# Side-chain changes in a minibinder against a CdiI immunity protein

The target is a CdiI immunity protein domain-containing protein from Micromonosporaceae.

Target sequence: MREQNAEPAIDVVRAFLGFKVADAEDLDEIRADLRQTAQVSTRKLRRELAAFEAVLADPPPGELARMVAGEGNWVLDDPSDAAAVAFLGQLAQILRETLDETN

Starting binder sequence: SVDEKYAREALKEVRAVEGKLPYMSPPDRAYAEGTIKRIKGYIDKVFKYASLYRKTGSEFAKEQKEQYVRRLGYGVDYLRIHVADIEAKN

Backbone model:
């Protein structure tokens, strides 16, 4: 049973959705915000990326679609958990690209 | 209410960080200012929807209040991390 290891990561993802995603118009706005954050500290972004990767490696059943719609205030074309996983994958990729650009 | 008390405490913390802004580098200050602006917006929304819930019992107002309390908490955490990072540089 591995739920203990996923819960802190899920909280970081939830906070990212609630603060970085919910007010954003599109992925380009999110990318611009992350680039600005990288100018201040990559430690913030590395912590967030690690959390996304942990959640994606062991997704909690039945929760991610609701989190994207609720905390993230983001309407997916398909409101399934599979589509939410894909969306979190897009966010993780943006984080990864931003960190690569700064190095 | 408990949520409104929390929002007032968050505002005190924001004001303490505002006193530190002149001592931050320009990029650190810009980040903090942007974060603070969003936190203040969430505080306003908590008061707005708490008042509406109190006056009307609206389930929507309750849900919106709870959402903005969560966003406020996330914003305060981001601001705290930022200040800690700056202090660690010194």
């Amino acid at each position: 049973m591995r739920e203990q290891n996923a819960e802190p990561a899920i909280d970081v993802v939830r906070a990212f959705l609630g603060f970085k995603v919910a007010d954003a118009e599109d992925l380009d706005e999110i990318r611009a915000d992350l680039r600005q954050t990288a100018q201040v500290s990559t430690r913030k972004l590395r912590r967030e990326l690690a959390a996304f990767e942990a959640v994606l490696a062991d997704p909690p059943p039945g929760e991610l679609a609701r989190m994207v719609a609720g905390e993230g205030n983001w309407v997916l074309d398909d409101p399934s958990d599979a589509a939410a996983v894909a969306f979190l994958g897009q966010l993780a990729q943006i984080l990864r690209e931003t960190l690569d650009e700064t190095n | 209410s408990v949520d409104e008390k929390y929002a007032r405490e968050a505002l005190k913390e924001v004001r303490a960080v505002e006193g530190k802004l002149p001592y931050m580098s320009p990029p650190d200050r810009a980040y903090a200012e942007g974060t603070i602006k969003r936190i203040k917006g969430y505080i306003d929304k908590v008061f707005k929807y708490a008042s509406l819930y109190r006056k009307t019992g609206s389930e929507f107002a309750k849900e919106q209040k709870e959402q903005y309390v969560r966003r406020l908490g996330y914003g305060v955490d981001y601001l705290r991390i930022h200040v800690a990072d700056i202090e660690a540089k010194n």

Every structure and outcome described here is a computed prediction, not an experimental measurement.

## Arg71→Lys

Is the interaction with the target likely to be reinforced by Arg71→Lys in the binder?

Result: No, it is likely left as is, and the starting design stays. Arg71, on the binder's third helix, forms a salt bridge with target Asp23 and rests against target Ala22. Lysine gives up the Ala22 contact but keeps the bridge, which suggests that either positive side chain can serve here.

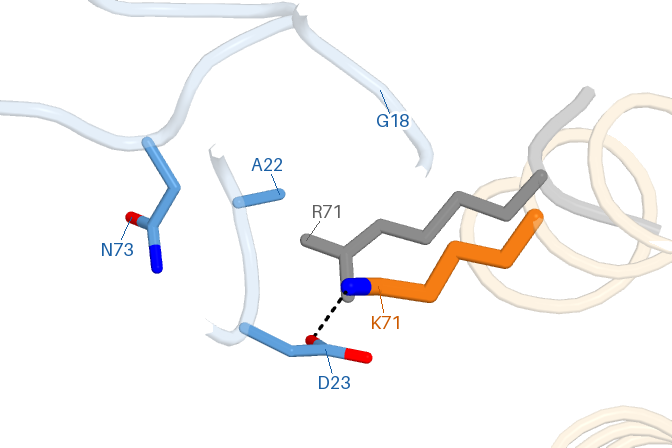
Arg71→Lys near target Gly18, Ala22, Asp23 and Asn73, with the old side chain gray, the new one orange and target residues blue. In every panel, a dashed line is a polar contact in that particular model; the description keeps to bonds found in a majority of the models.

## Tyr42→Val/Arg70→Tyr

Does Tyr42→Val/Arg70→Tyr bring about stronger predicted binding than that of the starting design?

Result: No, predicted binding weakens greatly. Tyr42, on the binder's second helix, lies against target Phe19 and hydrogen-bonds to target Asp23, while Arg70, on the third, pairs with target Glu71. The mutant cannot be placed reliably on the target. Valine lacks the ring and hydroxyl, and tyrosine lacks the charge, so either change could be responsible.

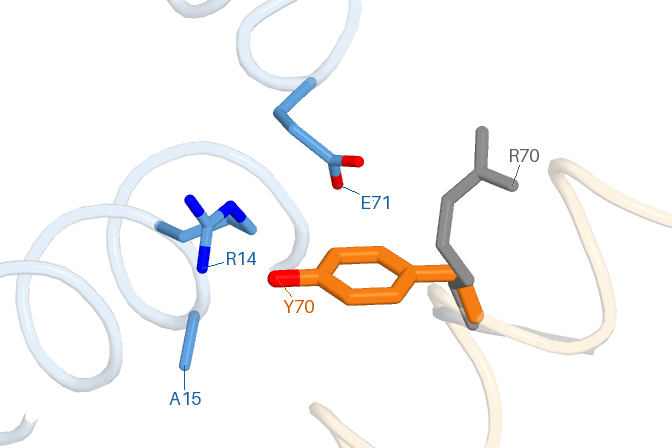
Arg70→Tyr overlaid on the earlier design's pose, beside target Arg14, Ala15 and Glu71.

## Gln67→Lys/Lys89→Arg

Is Gln67→Lys/Lys89→Arg expected to damage binding to the target?

Result: It isn't; predicted binding improves, and this becomes the best design so far. Both positions are on the binder's third helix. Lys89 only grazes target Val40, whereas arginine hydrogen-bonds to its backbone. Position 67 has no steady target contact before or after. Binder His82 also meets Val40, and binder Asp85 loses its salt bridge to target Lys44. The backbone bond is a plausible source of the gain, though neither change is tested alone.

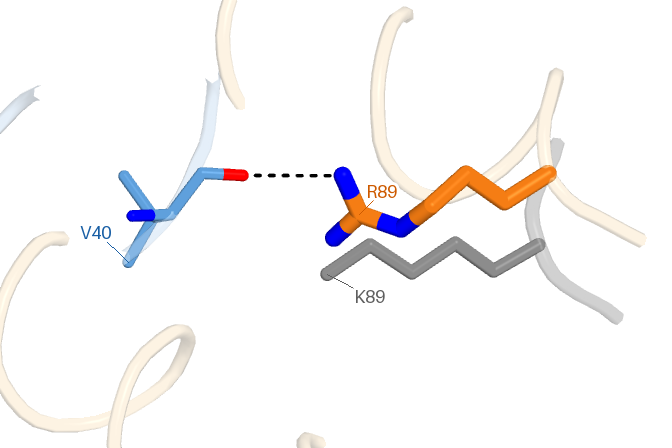
Lys89→Arg beside target Val40.

## Arg70→Tyr/Tyr74→Ser

Hypothetically, would Arg70→Tyr/Tyr74→Ser make this binder worse at binding the target, or better?

Result: Far worse, by prediction. Binder Tyr74 spreads over target Arg14, Ala15, Gly18 and Glu71 and hydrogen-bonds to that glutamate; the small serine merely brushes target Ala15 and Phe19. Tyrosine at binder position 70 touches Arg14 and Glu71 but cannot keep arginine's salt bridge to the latter. Contacts along the binder's second helix shift too. Lost ring packing and lost charge pairing may both contribute.

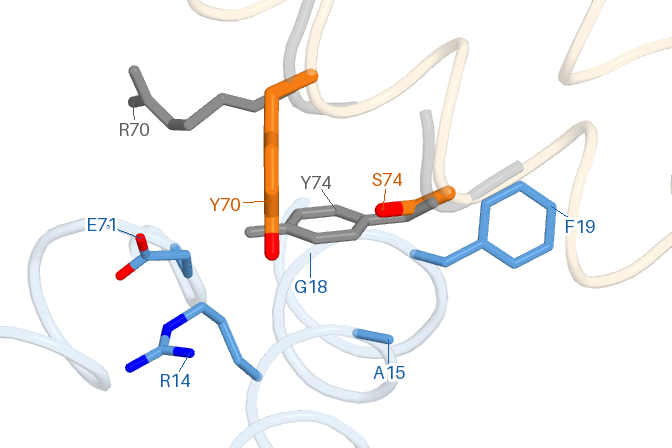
Tyr74→Ser and Arg70→Tyr with target Arg14, Ala15, Gly18, Phe19 and Glu71.

## Asp85→Trp

How is the predicted thermodynamic favourability of binding affected by Asp85→Trp?

Result: It goes down. In the best design so far, Asp85, late in the third helix, forms a salt bridge with target Arg43. Tryptophan leans on target Ser41 and Arg43 and hydrogen-bonds to the serine, but binder Arg89 loses its bond to the target Val40 backbone. The added bulk apparently does not repay the lost polar contacts.

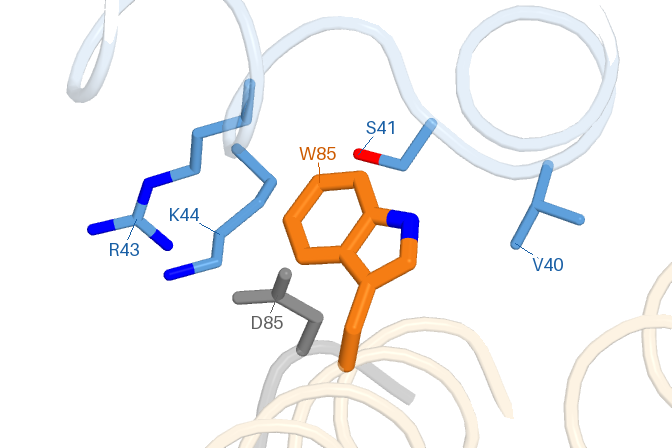
Asp85→Trp with target Val40, Ser41, Arg43 and Lys44.

## Arg38→Leu/Arg89→His

Is Arg38→Leu/Arg89→His likely to reinforce the interaction with the target?

Result: No, it is likely to undermine it severely. From the binder's second helix, Arg38 lies against target Phe19, hydrogen-bonds to its backbone and pairs with target Asp23. Binder Arg89 bonds to the target Val40 backbone. No dependable bound arrangement emerges for the mutant. Leucine's side chain cannot make polar bonds and histidine has less reach, so both ends of the interface may suffer.

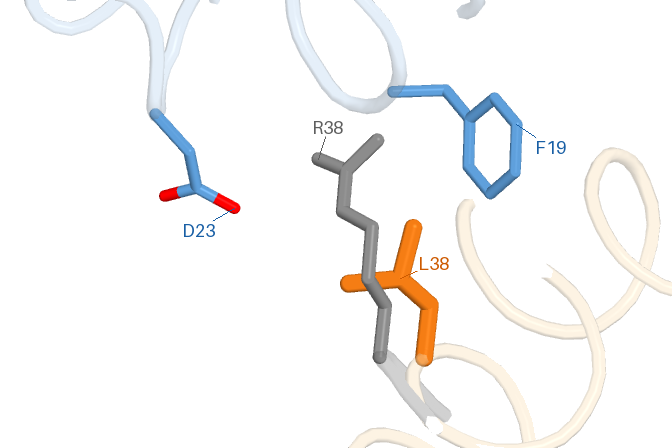
Arg38→Leu beside target Phe19 and Asp23.

## Tyr42→Phe/Tyr78→Ile

Does Tyr42→Phe/Tyr78→Ile give stronger modelled binding than the best design so far?

Result: No, modelled binding weakens sharply. Phenylalanine at binder position 42 still meets target Phe19 but has no hydroxyl for target Asp23. On the binder's third helix, Tyr78 contacts target Ala15, Phe19 and Lys20 and hydrogen-bonds to target Glu48; isoleucine reaches only Phe19. Binder Arg71 also trades its Asp23 bridge for a bond to the target Glu71 backbone. Hydrophobic contact alone seems insufficient at one or both changed positions.

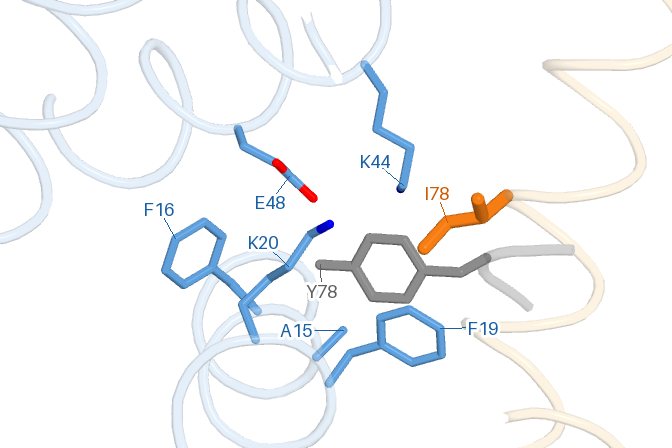
Tyr78→Ile among target Ala15, Phe16, Phe19, Lys20, Lys44 and Glu48.

## Tyr78→Glu/Asp85→Gln

Does Tyr78→Glu/Asp85→Gln damage predicted binding?

Result: It does; predicted binding suffers badly. Glutamate at binder position 78 forms salt bridges with target Lys20 and Lys44, but gives up tyrosine's contacts with target Ala15, Phe19 and Glu48. Glutamine at 85 replaces the bridge to target Arg43 with a hydrogen bond to target Ser41. Binder Arg38 and Arg71 both lose their bridges to target Asp23. The new charge pairs apparently cannot offset this wider disruption.

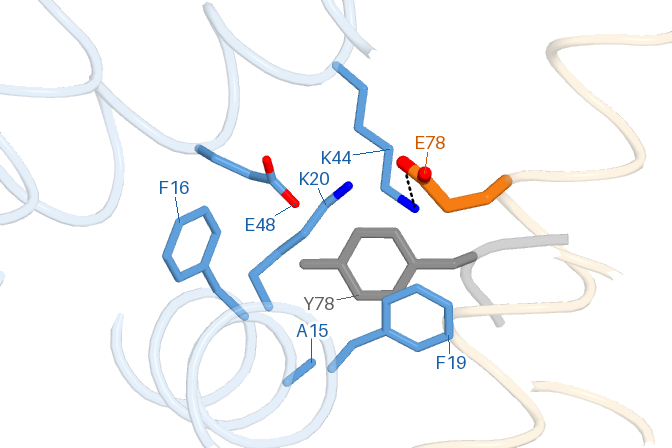
Tyr78→Glu among target Ala15, Phe16, Phe19, Lys20, Lys44 and Glu48.

## Arg71→Asp

Would Arg71→Asp be expected to make binding worse or better?

Result: Much worse. Binder Arg71 forms a salt bridge with target Asp23, and with aspartate in its place the binder's position on the target becomes uncertain. A short, negative side chain would both break the bridge and face a like charge, which may explain why it fares so differently from lysine.

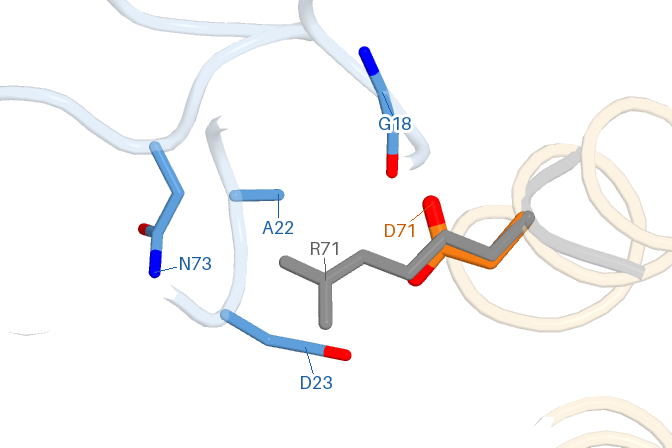
Arg71→Asp overlaid on the earlier design's pose, near target Gly18, Ala22, Asp23 and Asn73.

## Ile81→Ala

How does Ile81→Ala affect the computed favourability of binding?

Result: It goes up, and the change is carried forward. On the binder's third helix, isoleucine and alanine both touch target Lys44. Elsewhere, binder Tyr31 gains a hydrogen bond to target Thr37, and binder His82 leaves target Val40. A smaller side chain may let the surfaces settle together differently, but the contacts do not clearly explain the gain.

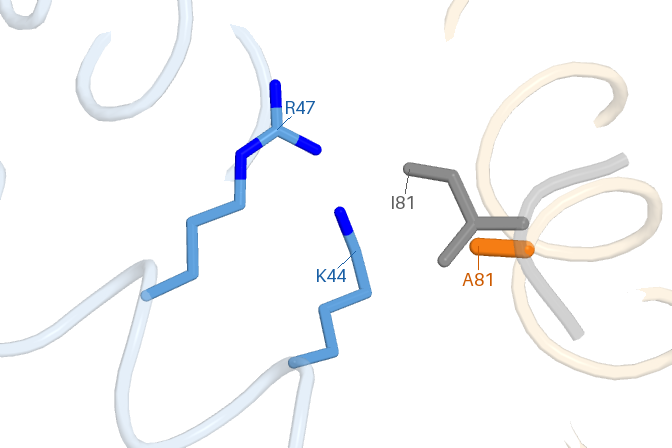
Ile81→Ala beside target Lys44 and Arg47.

## Asp28→Trp/Tyr31→Asn

Is the interaction likely to be reinforced by Asp28→Trp/Tyr31→Asn?

Result: No, it is likely undermined. On the binder's second helix, Tyr31 hydrogen-bonds to target Lys20 and Thr37 and lies along target Gln36, Thr37 and Val40. Asparagine keeps only the Val40 contact. Tryptophan at binder position 28 touches Val40, as aspartate does. The contacts point to the shorter reach at 31, although the changes are not separated.

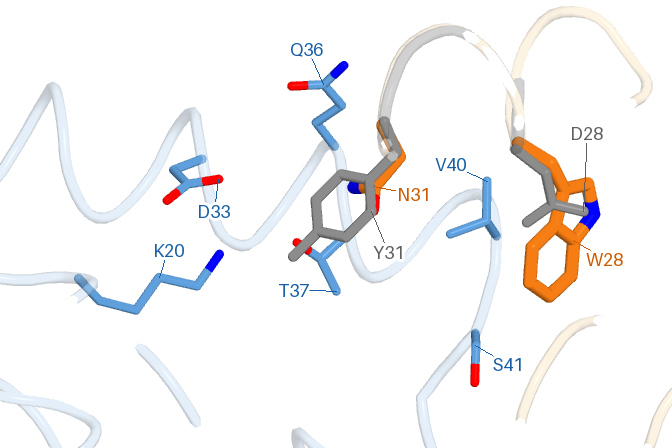
Tyr31→Asn and Asp28→Trp with target Lys20, Gln36, Thr37 and Val40.

## Tyr78→Arg/Asp85→Pro

Does Tyr78→Arg/Asp85→Pro bring about stronger predicted binding than that of the best design so far?

Result: No, predicted binding is far weaker. Binder Tyr78 now sits among target Ala15, Phe19, Lys20, Lys44 and Glu48, and binder Asp85 hydrogen-bonds to target Ser41. The mutant has no trustworthy placement. Arginine could be repelled by the target's lysines, and proline could distort the binder's third helix.

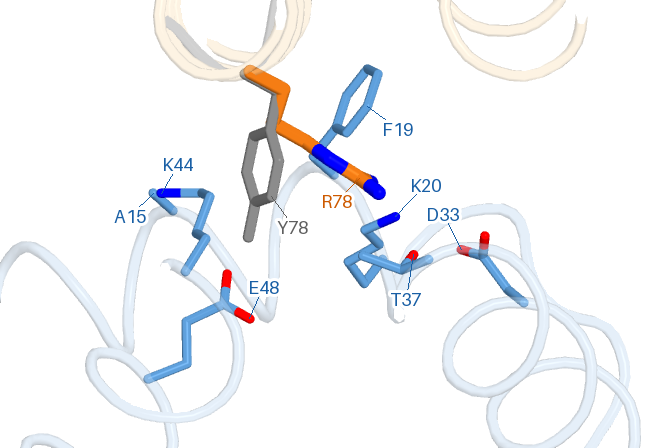
Tyr78→Arg overlaid on the earlier design's pose, among target Ala15, Phe19, Lys20, Lys44 and Glu48.

## Tyr31→Leu/Arg71→Tyr

Is Tyr31→Leu/Arg71→Tyr predicted to damage binding?

Result: It isn't; predicted binding is about the same, and the mutant is not carried forward. Leucine at binder position 31 keeps contact with target Thr37 but loses tyrosine's hydrogen bonds, while binder Pro27 meets target Val40. Tyrosine at 71 gives up the bridge to target Asp23, instead covering target Gly18, Ala22 and Glu71 and bonding to that glutamate's backbone. These new contacts may compensate for the missing charge.

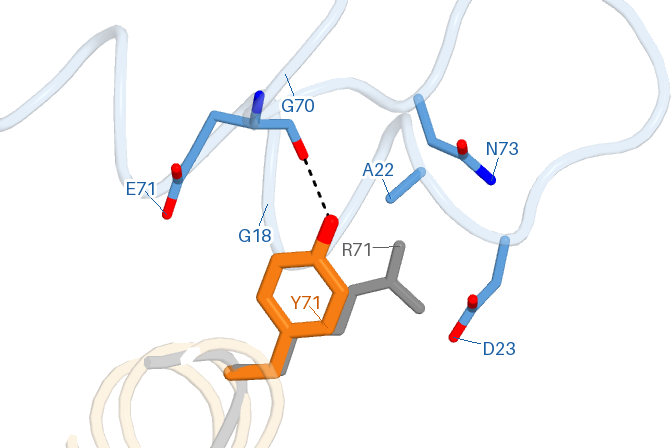
Arg71→Tyr with target Gly18, Ala22, Asp23 and Glu71.

## Arg71→Val

Hypothetically, would Arg71→Val make this a worse or a better binder?

Result: Far worse, according to the prediction. Valine touches target Gly18 but cannot pair with target Asp23. Further away, binder Asp28 leaves target Val40, and binder Tyr31 loses contact with target Lys20 and Gln36. Valine probably falls short because it offers neither the charge of lysine and arginine nor the reach of tyrosine.

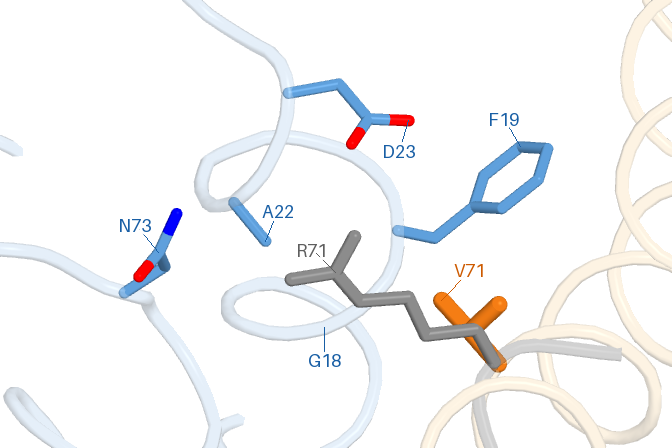
Arg71→Val with target Gly18, Phe19, Ala22, Asp23 and Asn73.

## Tyr74→Ile/Arg89→Met

How is the modelled favourability of binding affected by Tyr74→Ile/Arg89→Met?

Result: It drops steeply. Binder Tyr74 lies over target Ala15 and Gly18 and hydrogen-bonds to target Glu71, while binder Arg89 bonds to the target Val40 backbone. Where the mutant would sit is unclear. Neither new side chain can make those bonds, and branched isoleucine may cover the small target residues less well than a flat ring.

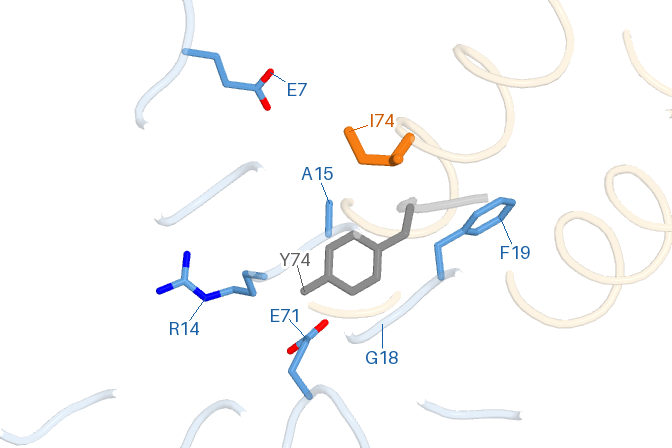
Tyr74→Ile with target Arg14, Ala15, Gly18, Phe19 and Glu71.

## Tyr78→Asp

Is Tyr78→Asp likely to reinforce the interaction with the target?

Result: No, it is likely to undermine it greatly. Aspartate touches target Phe19 and forms a salt bridge with target Lys44, but loses tyrosine's contacts with target Ala15 and Lys20 and its hydrogen bond to target Glu48. Binder Asp28 and Tyr31 lose contacts as well. This mutant isolates position 78, and suggests that a salt bridge is a poor substitute for a large ring tipped with a hydroxyl.

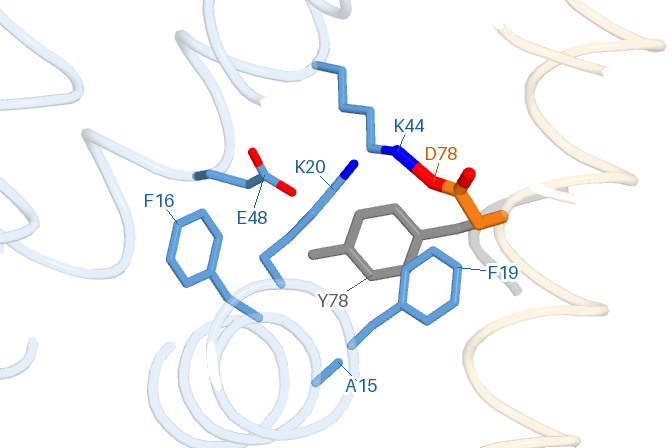
Tyr78→Asp among target Ala15, Phe16, Phe19, Lys20, Lys44 and Glu48.

## Tyr31→Leu/Thr35→Tyr

Does Tyr31→Leu/Thr35→Tyr give stronger predicted binding than the best design so far?

Result: Yes, stronger binding is predicted, and both changes are kept. Leucine at binder position 31 stays against target Gln36 and Thr37 but drops the hydrogen bonds to target Lys20 and Thr37. One helical turn along, tyrosine at 35 keeps threonine's contact with target Phe19 and takes over the bond to Lys20. Binder Pro27 also meets target Val40. The changes appear complementary, though neither is tested alone.

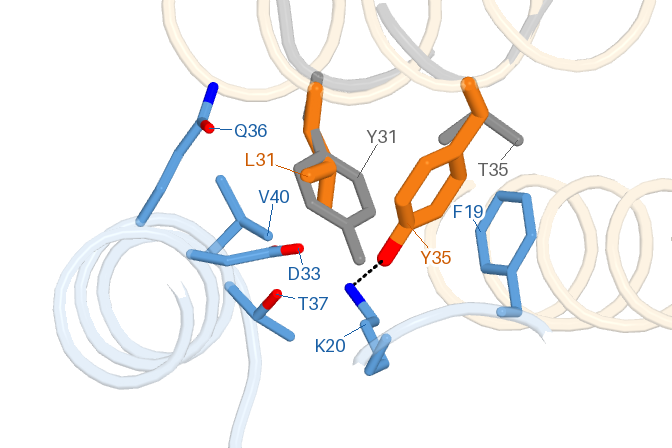
Tyr31→Leu and Thr35→Tyr with target Phe19, Lys20, Gln36, Thr37 and Val40.

## Ala30→Gln

Is Ala30→Gln expected to damage binding to the target?

Result: It isn't; predicted binding holds about steady, and alanine stays. On the binder's second helix, both side chains only skim target Gln36. The longer glutamine finds no new partner, suggesting that this position lies at the edge of the interface.

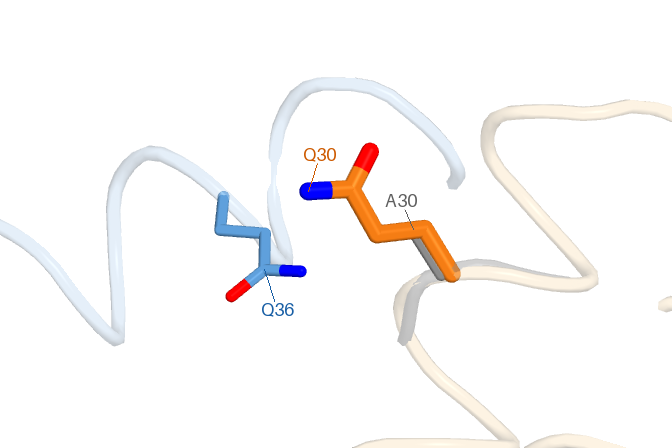
Ala30→Gln beside target Gln36.

## Tyr35→Val/Tyr78→Met

Would Tyr35→Val/Tyr78→Met make predicted binding worse or better?

Result: Much worse. Both binder tyrosines press against target Phe19, with Tyr35 hydrogen-bonding to target Lys20 and Tyr78 to target Glu48. No reliable complex is obtained for the mutant. Both changes remove a ring and a hydroxyl. Earlier designs manage with the small threonine at 35, so position 78 is the likelier cause, though this is not isolated.

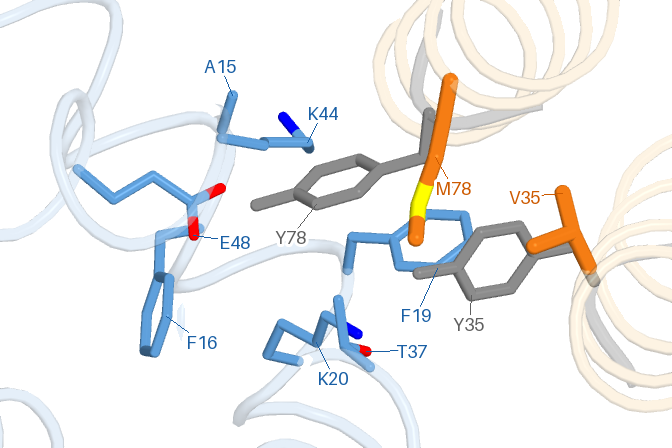
Tyr78→Met and Tyr35→Val with target Ala15, Phe19, Lys20, Lys44 and Glu48.

## The final design

The best design overall carries Tyr31→Leu/Thr35→Tyr/Gln67→Lys/Ile81→Ala/Lys89→Arg. It is predicted to bind far better than the starting design, and its interface is modelled with confidence.

Final binder sequence: SVDEKYAREALKEVRAVEGKLPYMSPPDRALAEGYIKRIKGYIDKVFKYASLYRKTGSEFAKEQKEKYVRRLGYGVDYLRAHVADIEARN

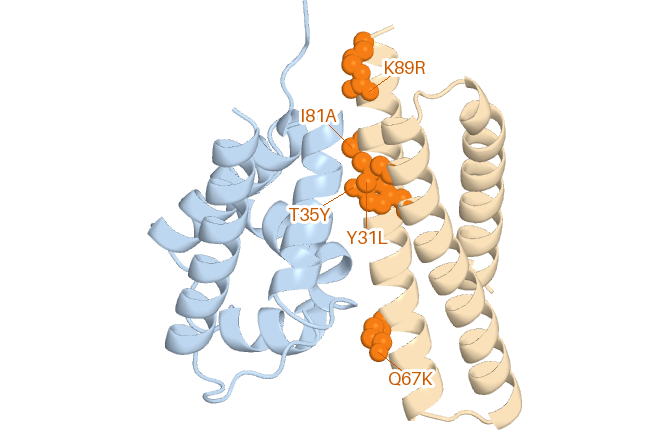
The final complex, with the target pale blue, the binder pale orange and side chains that differ from the start as orange spheres.

## What this target wants from a binder

The predictions favour tyrosines that combine ring packing with a hydrogen bond. Binder Tyr35, Tyr42 and Tyr78 surround target Phe19 and bond to target Lys20, Asp23 and Glu48, respectively. Binder Tyr74 covers target Ala15 and Gly18 and bonds to target Glu71. The evidence is firmest for Tyr78, since the others are changed only in pairs.

Around these rings, the favoured design matches the target's charges: binder Arg38 with target Asp23 and Asp33, binder Arg70 with target Glu71, and binder Asp85 with target Arg43. Binder position 71, beside Asp23, accepts arginine or lysine, or tyrosine when accompanied by Leu31. The predicted gains come with a small alanine at 81, leucine at 31 together with tyrosine at 35, and arginine at 89, which reaches the target Val40 backbone, together with lysine at 67.

The predictions disfavour aspartate or valine at binder position 71, tryptophan at 85, and every mutant that replaces Arg38, Tyr42, Arg70, Tyr74 or Tyr78. In particular, they argue against trading the ring at 78 for an acidic side chain, even though it can pair with a nearby target lysine.